The surface covered by this antibody Fv lies on a DUF2283 domain-containing protein from Flavobacterium. It comprises a helix bearing both acidic and hydrophobic side chains, the loop that follows it, and residues in and around a nearby strand. All structures and binding outcomes described here were computed, and none was measured.

Target sequence: MEKITYDGMRNFILENELTDSVAISLHPDSFDDLVMDYLDVNGNQIERPFEILGIEILQDFSGAVEKDKVNLLDAVK

Starting antibody: VH: QITLKESGPTLVKPTQTLTLTCTVSGFSLTGYIVNWIRQPPGKALEWLGVIFREGSTHYNAAFMSRLTITKDNSKNQVVLTMNNMDPVDTATYYCARLSEGGQLSIFDYWGQGTLVTVSS VL: DIQMTQSPSSLSASVGDRVTITCKASQDINEFLAWYQQKPGKAPKLLIYDGDIRFTGVPDRFSGSGYGTDFTFTISSLQPEDIATYFCQQDYTFRATFGQGTKLEIK

Predicted structure:
């Protein structure tokens, strides 16, 4: 499995033409990897809610989402 | 029972290196994220830095040139090292655990704190 | 950096009083504010996060409200064990910043 990165997540969102009608749910370790990579690329500027290209990024604590996998949820708006 | 405990108290001289050890119990360092925060006398708390579950670090830009955080998961220890101490670094230093649930900097469990005094 | 300004810096109240402490952020932080209690010589304890959500095991007399820049922490009926310093913290950005604290005493 490939490690989730900021560029990888941006490409996934663009290639699948995702809109803010969905949110992305990640394993906690993959969420940490993405946050670390985001900080390296963008400096210390993470704001809540954490979004990439307008898509909210969430952690899955239930165990349903495996490390280095992406799950799509309906956005709560 | 979840606990964190900082080593000390510590007296250092200006220019010396501070080393503090946070010993944790009741949770694993592979499952949870630990931060260091300090409070100078009469001032607000200041966030210093974080060590993530996998061991990567991120530091407050004001301190990053002289701050290092490391850990040993098997010993349940997180270590803060701060070089070139100055009297303005006199403070109570805390280690704290990041809360679960998508928060960036909310700390659900804190150590009792340790006083670090920097003077000649 | 986002500055957090608390008021008052100290206050005295009687058992049973309603106590209100305010925290102002230097910019809009949505609802992402936490409140902590710290008793002398003890570790801080998380009471409220995301503006108004009580942390597990926190008594109902503690509450928070606010959105944007102006936030309020309330103790509905002060108890003797509530003597402490209370401080706010923004969690809108990665780099946490804290209010300077409010020392609460009982008359």
């Amino acid at each position: 499995m490939e490690k989730i990165t900021y560029d990888g997540m941006r490409n996934f969102i663009l290639e699948n033409e995702l809109t803010d009608s969905v949110a992305i749910s990640l394993h906690p370790d993959s969420f940490d990897d993405l946050v670390m990579d985001y900080l390296d690329v963008n400096g210390n500027q993470i704001e809540r809610p954490f979004e990439i290209l307008g898509i909210e990024i969430l952690q899955d604590f239930s165990g349903a989402v495996e490390k280095d996998k992406v799950n799509l949820l309906d956005a709560v708006k | 029972q979840i606990t964190l405990k900082e080593s000390g108290p510590t007296l250092v001289k200006p220019t010396q290196t501070l080393t503090l050890t946070c010993t944790v119990s009741g949770f694993s360092l592979t499952g949870y994220i630990v931060n260091w925060i300090r409070q100078p006398p009469g001032k607000a708390l200041e966030w210093l830095g974080v060590i993530f579950r996998e061991g990567s670090t991120h530091y407050n830009a004001a301190f990053m040139s002289r701050l290092t955080i490391t850990k040993d998961n098997s010993k349940n220890q997180v270590v803060l090292t701060m070089n070139n101490m100055d009297p303005v670094d006199t403070a109570t230093y805390y280690c704290a655990r990041l809360s679960e649930g998508g928060q960036l900097s909310i700390f659900d469990y804190w150590g009792q704190g340790t006083l670090v005094t920097v003077s000649s | 950096d986002i500055q957090m300004t608390q008021s008052p810096s100290s206050l005295s109240a009687s058992v049973g009083d309603r106590v209100t402490i305010t925290c102002k952020a230097s910019q809009d932080i949505n609802e992402f504010l936490a409140w902590y209690q710290q008793k002398p010589g003890k570790a801080p304890k998380l009471l409220i996060y995301d503006g108004d959500i009580r942390f597990t095991g926190v008594p109902d007399r503690f509450s928070g409200s606010g959105y944007g820049t102006d936030f309020t922490f309330t103790i509905s009926s002060l108890q003797p064990e509530d003597i402490a310093t209370y401080f706010c913290q923004q969690d809108y950005t990665f780099r946490a910043t804290f209010g300077q604290g409010t020392k609460l005493e009982i008359k």

Numbering runs sequentially along each chain and follows no antibody scheme. Each variant was compared with the reference, meaning the best design up to that point, beginning with the starting antibody.

The first variant combined heavy-chain Phe52 to Ser with light-chain Phe32 to Glu, and it scored below the reference. The heavy-chain ring, in CDR-H2, had rested on Asp32, Val35 and Met36 of the target helix, while the light-chain ring, in CDR-L1, had lain against target Arg48. The variant could not be placed reliably on the target. Loss of aromatic packing is a plausible cause, although the two mutations cannot be judged separately.

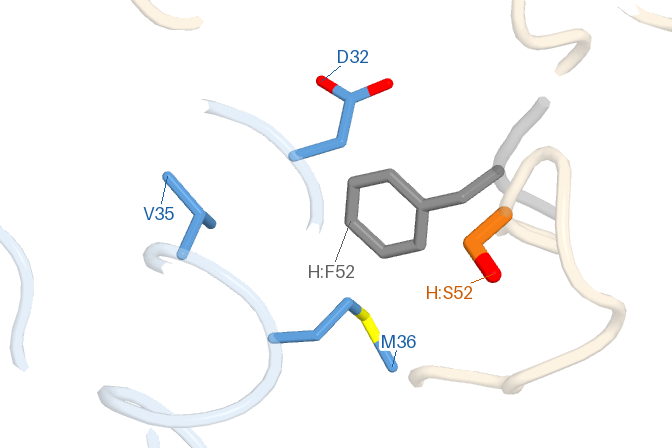
Heavy-chain Phe52 to Ser, overlaid on the earlier pose near target Asp32, Val35 and Met36, with the old side chain gray, the new one orange and target residues blue. The close-ups each come from a single predicted structure, whose polar contacts are dashed; the text counts only contacts that most of the models share.

Heavy-chain Arg53 to Phe scored below the reference. This CDR-H2 arginine had formed a salt bridge with target Asp32 and leaned on target Pro28. No dependable model of the new complex emerged, but a phenyl ring cannot supply the charge that paired with the aspartate.

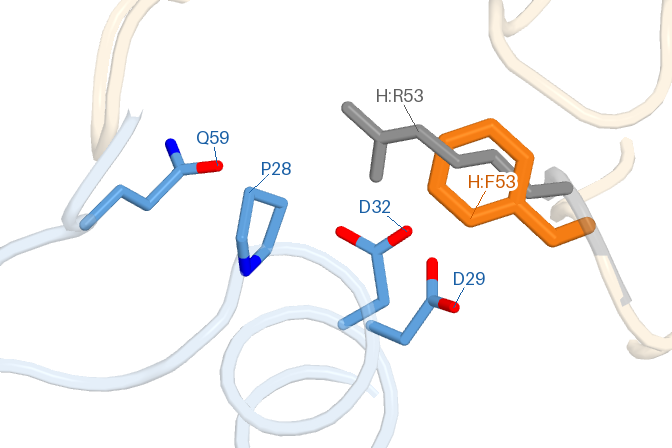
Heavy-chain Arg53 to Phe, overlaid on the earlier pose beside target Pro28, Asp29, Asp32 and Gln59.

With heavy-chain Arg53 to His, the design again scored below the reference, and its placement was uncertain. Histidine is shorter than arginine and mostly uncharged at neutral pH. Both replacements therefore suggest that target Asp32 is best met by a long, positive side chain.

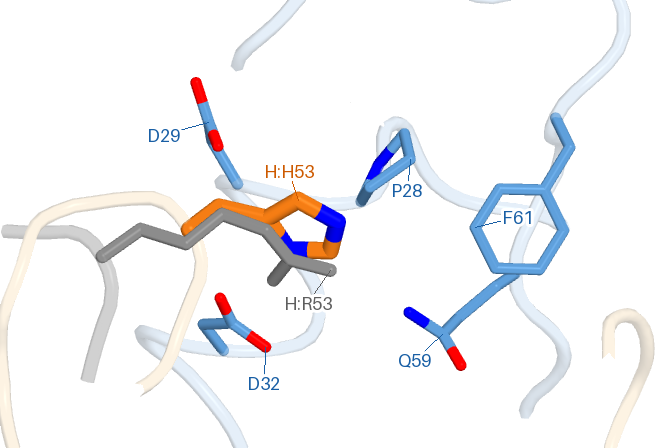
Heavy-chain Arg53 to His, with target Pro28, Asp29, Asp32, Gln59 and Phe61.

Light-chain Asp91 to Tyr scored about level with the reference and was not kept. The CDR-L3 aspartate had made a salt bridge to target Arg48, which the tyrosine only grazed. Heavy-chain Leu104 also lost its packing on target Ile46 and Arg48. Meanwhile, heavy-chain Ser105 gained a hydrogen bond to that arginine and heavy-chain Gln103 gained one to the backbone of target Phe50, so gains and losses may have cancelled.

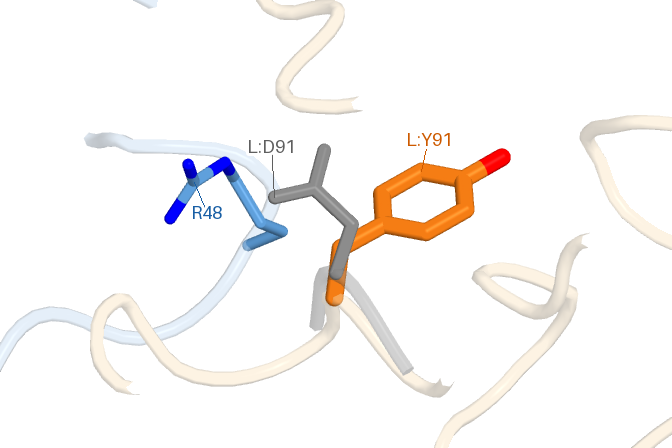
Light-chain Asp91 to Tyr beside target Arg48.

Light-chain Tyr92 to Lys scored far above the reference and replaced it. The tyrosine had packed against target Glu47 and hydrogen-bonded to it, while its backbone paired with that of target Arg48. Lysine gave up the bond to the glutamate, kept the packing and backbone pairing, and added a hydrogen bond to the arginine's backbone. Heavy-chain Leu104 now reached target Glu47 too. A flexible, positive side chain probably suits this spot beside an acid, though no salt bridge appeared.

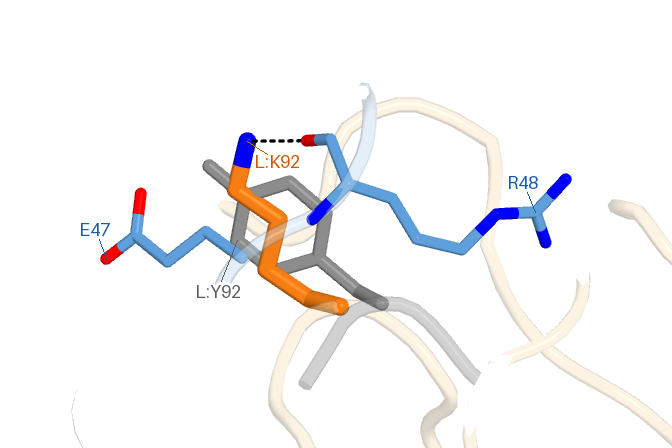
Light-chain Tyr92 to Lys, with target Glu47 and Arg48.

Pairing heavy-chain Gly101 to Leu with light-chain Arg95 to Lys made no appreciable difference, and the reference stood. The glycine had only brushed target Phe61, as had the arginine target Asn44. Neither replacement held a lasting contact, which fits positions at the margin of the interface.

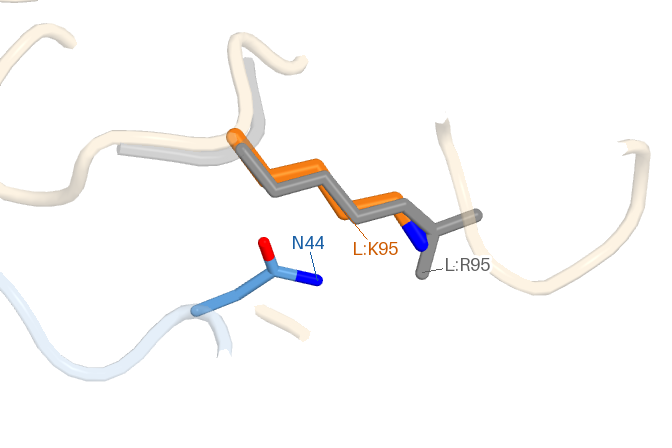
Light-chain Arg95 to Lys near target Asn44.

Heavy-chain Leu104 to Phe and light-chain Phe94 to Leu together scored above the reference, and both were carried forward. The new CDR-H3 phenylalanine covered target Ile46, Glu47 and Arg48, just as leucine had. In CDR-L3, the old ring had packed on target Leu39, with a backbone hydrogen bond to target Ile46; the new leucine instead packed against that isoleucine. The exchange may have improved the hydrophobic fit, but neither mutation can take the credit alone.

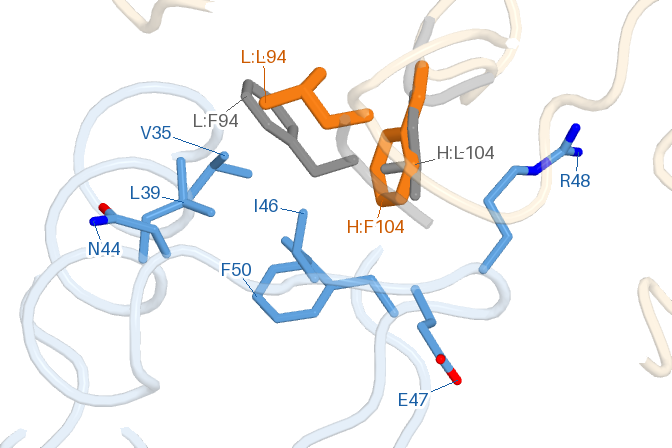
Heavy-chain Leu104 to Phe and light-chain Phe94 to Leu, among target residues including Leu39, Ile46, Glu47 and Arg48.

A variant carrying heavy-chain Ser56 to Asp and heavy-chain Gly101 to Leu scored above the reference and took its place. The aspartate retained serine's contact with target Met36 but sat near the like charge of target Asp33. The leucine skimmed target Arg48, and heavy-chain Gln103 gained packing on target Phe31. These contacts do not readily explain the improvement, since neighbouring acids would ordinarily repel.

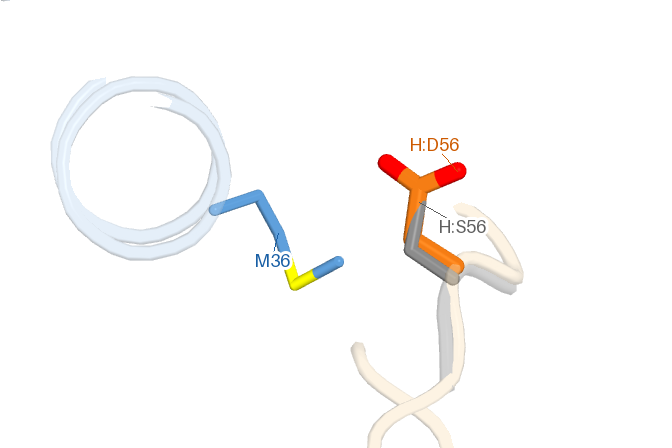
Heavy-chain Ser56 to Asp beside target Met36.

Heavy-chain Ile33 to Val with heavy-chain Gln103 to Glu scored on a par with the reference and was set aside. Both isoleucine and valine made only glancing contact with target Asp32. Glutamate preserved glutamine's packing on target Phe31 and Arg48 but lost the hydrogen bond to the target Phe50 backbone. Side-chain shape may matter more here than that bond.

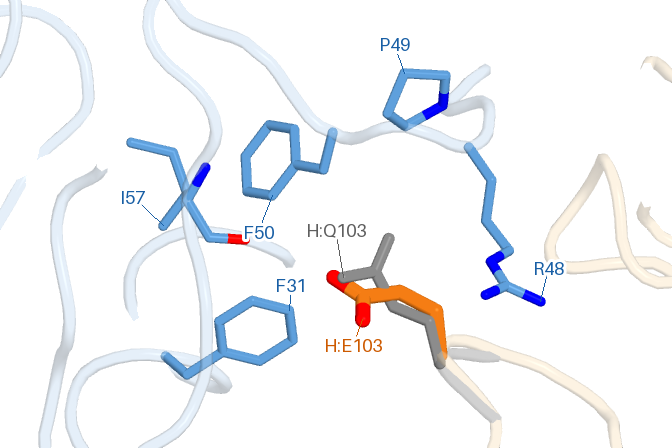
Heavy-chain Gln103 to Glu, with target Phe31, Arg48, Pro49, Phe50 and Ile57.

Light-chain Phe32 to Pro, combined with light-chain Asp50 to Ser, scored far below the reference. Proline still touched target Arg48 but no longer reached target Pro49, and serine lost the CDR-L2 salt bridge to the arginine. Removing both an aromatic face and a countercharge from around one target side chain was probably costly, and proline may also have distorted its loop.

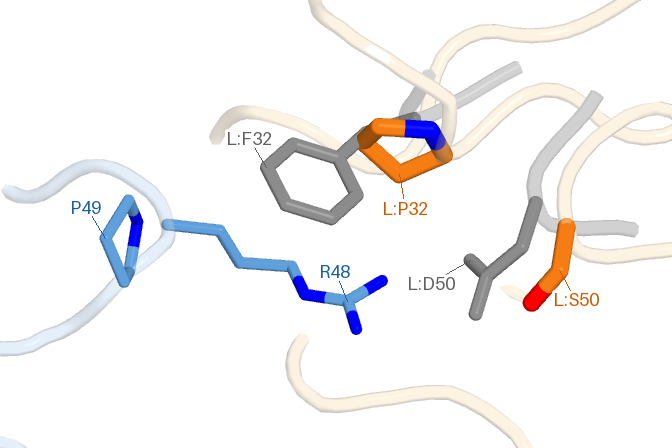
Light-chain Phe32 to Pro and Asp50 to Ser around target Arg48 and Pro49.

When heavy-chain Phe52 to Pro accompanied heavy-chain Asp56 to Asn, the design scored far below the reference. Packing on target Asp32 and Met36 dwindled to faint contact. Heavy-chain Glu54 also came away from target Asp29, and heavy-chain His58 from target Leu39. CDR-H2 seems to have loosened from the helix, outweighing any relief of repulsion near target Asp33.

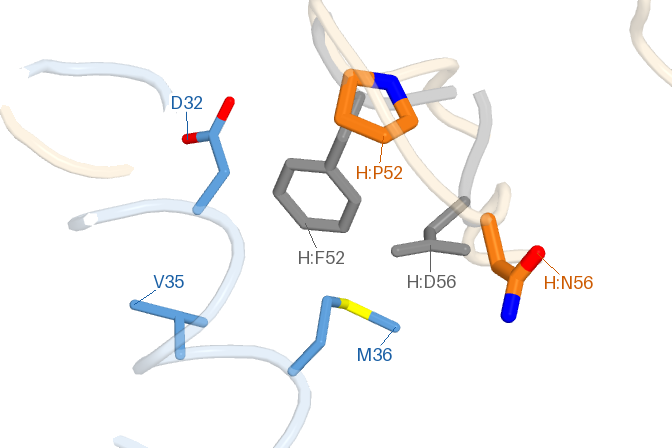
Heavy-chain Phe52 to Pro and Asp56 to Asn, with target Asp32, Val35 and Met36.

Light-chain Lys92 to Pro scored far below the reference. The backbone pairing with target Arg48 survived, but the additional hydrogen bond and the packing on target Glu47 disappeared. Backbone pairing alone was apparently insufficient: proline lacks lysine's reach and charge, and it restricts the shape of the loop.

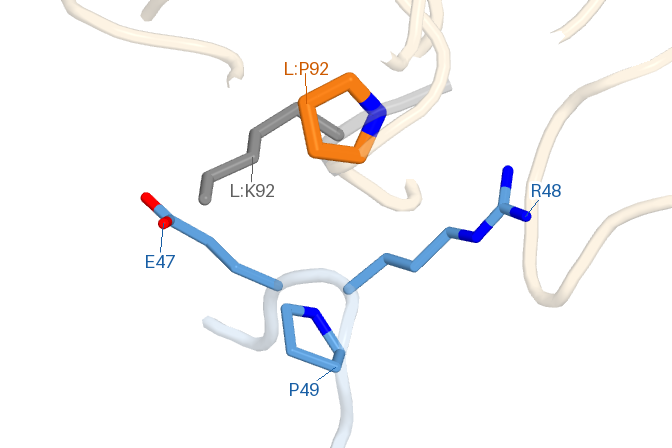
Light-chain Lys92 to Pro beside target Glu47, Arg48 and Pro49.

The combination of heavy-chain Phe52 to Tyr and light-chain Phe32 to Asp scored below the reference. Tyrosine kept the packing on target Asp32 and Met36, although heavy-chain Arg53 lost a backbone hydrogen bond to that aspartate. The new light-chain aspartate formed a salt bridge with target Arg48 but left target Pro49 uncovered. Either mutation could be responsible, and an added salt bridge evidently did not guarantee better predicted binding.

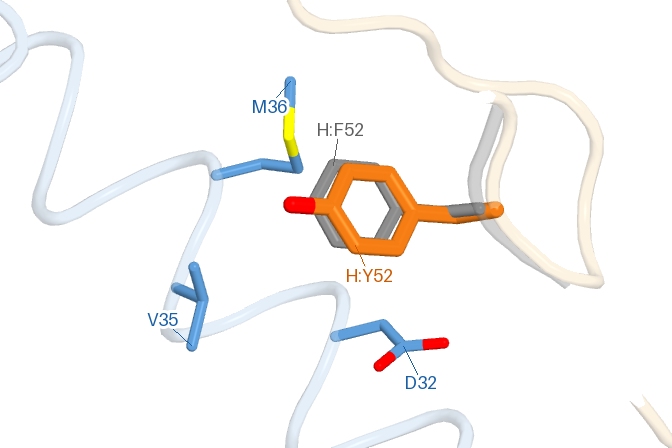
Heavy-chain Phe52 to Tyr, with target Asp32, Val35 and Met36.

Heavy-chain Phe104 to Leu with heavy-chain Ile106 to Leu scored above the reference, and both were adopted. The restored heavy-chain Leu104 covered the same target residues as the ring, while heavy-chain residue 106 had no stable target contact in either form. Heavy-chain Phe52 regained target Val35 and heavy-chain Gln103 bonded to the target Ile57 backbone, though light-chain Lys92 lost its additional hydrogen bond. A subtle resettling of CDR-H3 may account for the gain.

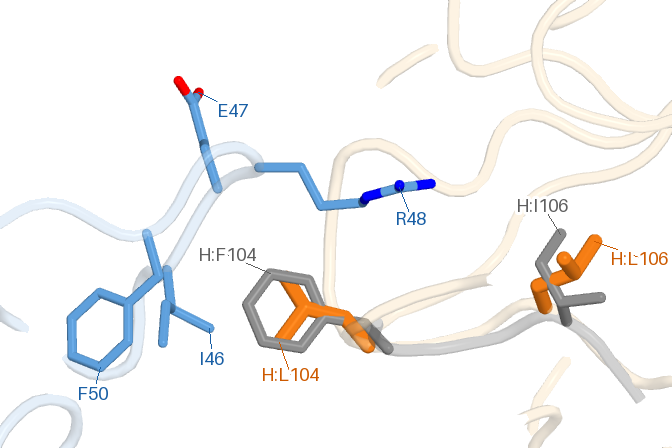
Heavy-chain Phe104 to Leu and Ile106 to Leu, with target Ile46, Glu47, Arg48 and Phe50.

Heavy-chain Glu100 to Met scored below the reference. Both side chains lay against target Phe61, but with methionine present, heavy-chain Gln103 lost its packing on target Phe31 and its bond to the target Phe50 backbone. The cost may thus have been indirect, passed along CDR-H3.

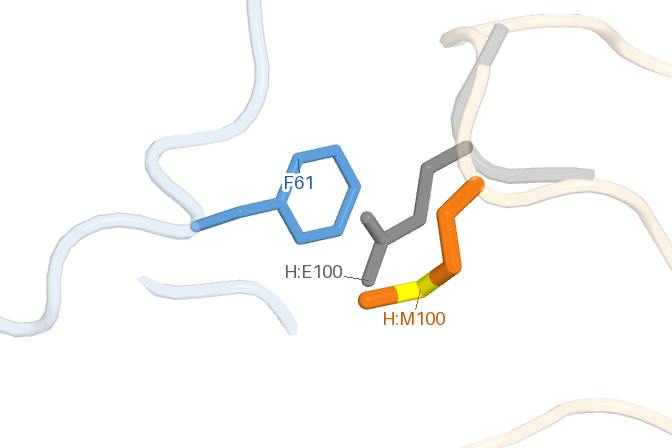
Heavy-chain Glu100 to Met beside target Phe61.

The best design overall carried heavy-chain Ser56 to Asp, Gly101 to Leu and Ile106 to Leu, together with light-chain Tyr92 to Lys and Phe94 to Leu. It scored far above the starting antibody, and its interface was modelled with confidence.

Final antibody: VH: QITLKESGPTLVKPTQTLTLTCTVSGFSLTGYIVNWIRQPPGKALEWLGVIFREGDTHYNAAFMSRLTITKDNSKNQVVLTMNNMDPVDTATYYCARLSELGQLSLFDYWGQGTLVTVSS VL: DIQMTQSPSSLSASVGDRVTITCKASQDINEFLAWYQQKPGKAPKLLIYDGDIRFTGVPDRFSGSGYGTDFTFTISSLQPEDIATYFCQQDKTLRATFGQGTKLEIK

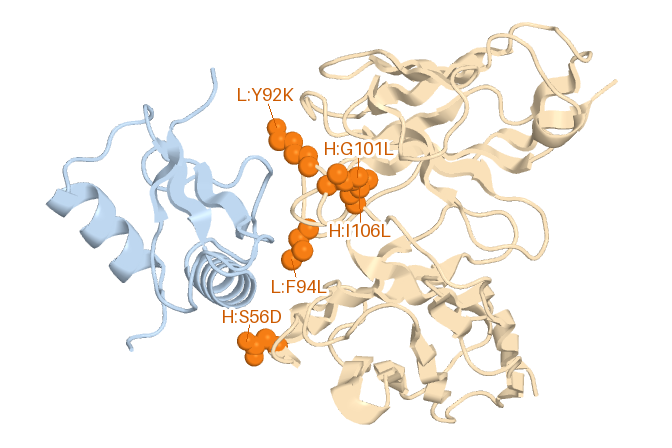
The whole final complex, with the target pale blue, the antibody pale orange and the side chains that differ from the start as orange spheres.

Against the target helix, the predictions favor phenylalanine at heavy-chain 52, spread over target Asp32, Val35 and Met36, and arginine at heavy-chain 53 to pair with the aspartate. Along the target loop, they favor lysine at light-chain 92 beside target Glu47, the clearest gain from a single mutation. Target Arg48 was best accommodated with an aromatic ring at light-chain 32 and an acid at light-chain 50, whereas the acid at light-chain 91 could give way to tyrosine. Leucines at heavy-chain 104 and light-chain 94 suited the patch around target Ile46, and aspartate at heavy-chain 56 was compatible with target Met36, although that evidence came from paired mutations.

The predictions argue against proline at light-chain 92, phenylalanine or histidine at heavy-chain 53, and methionine in place of heavy-chain Glu100. They also discourage replacing heavy-chain Phe52 or light-chain Phe32: every pair of mutations that did so scored below its reference, and those containing proline scored far below.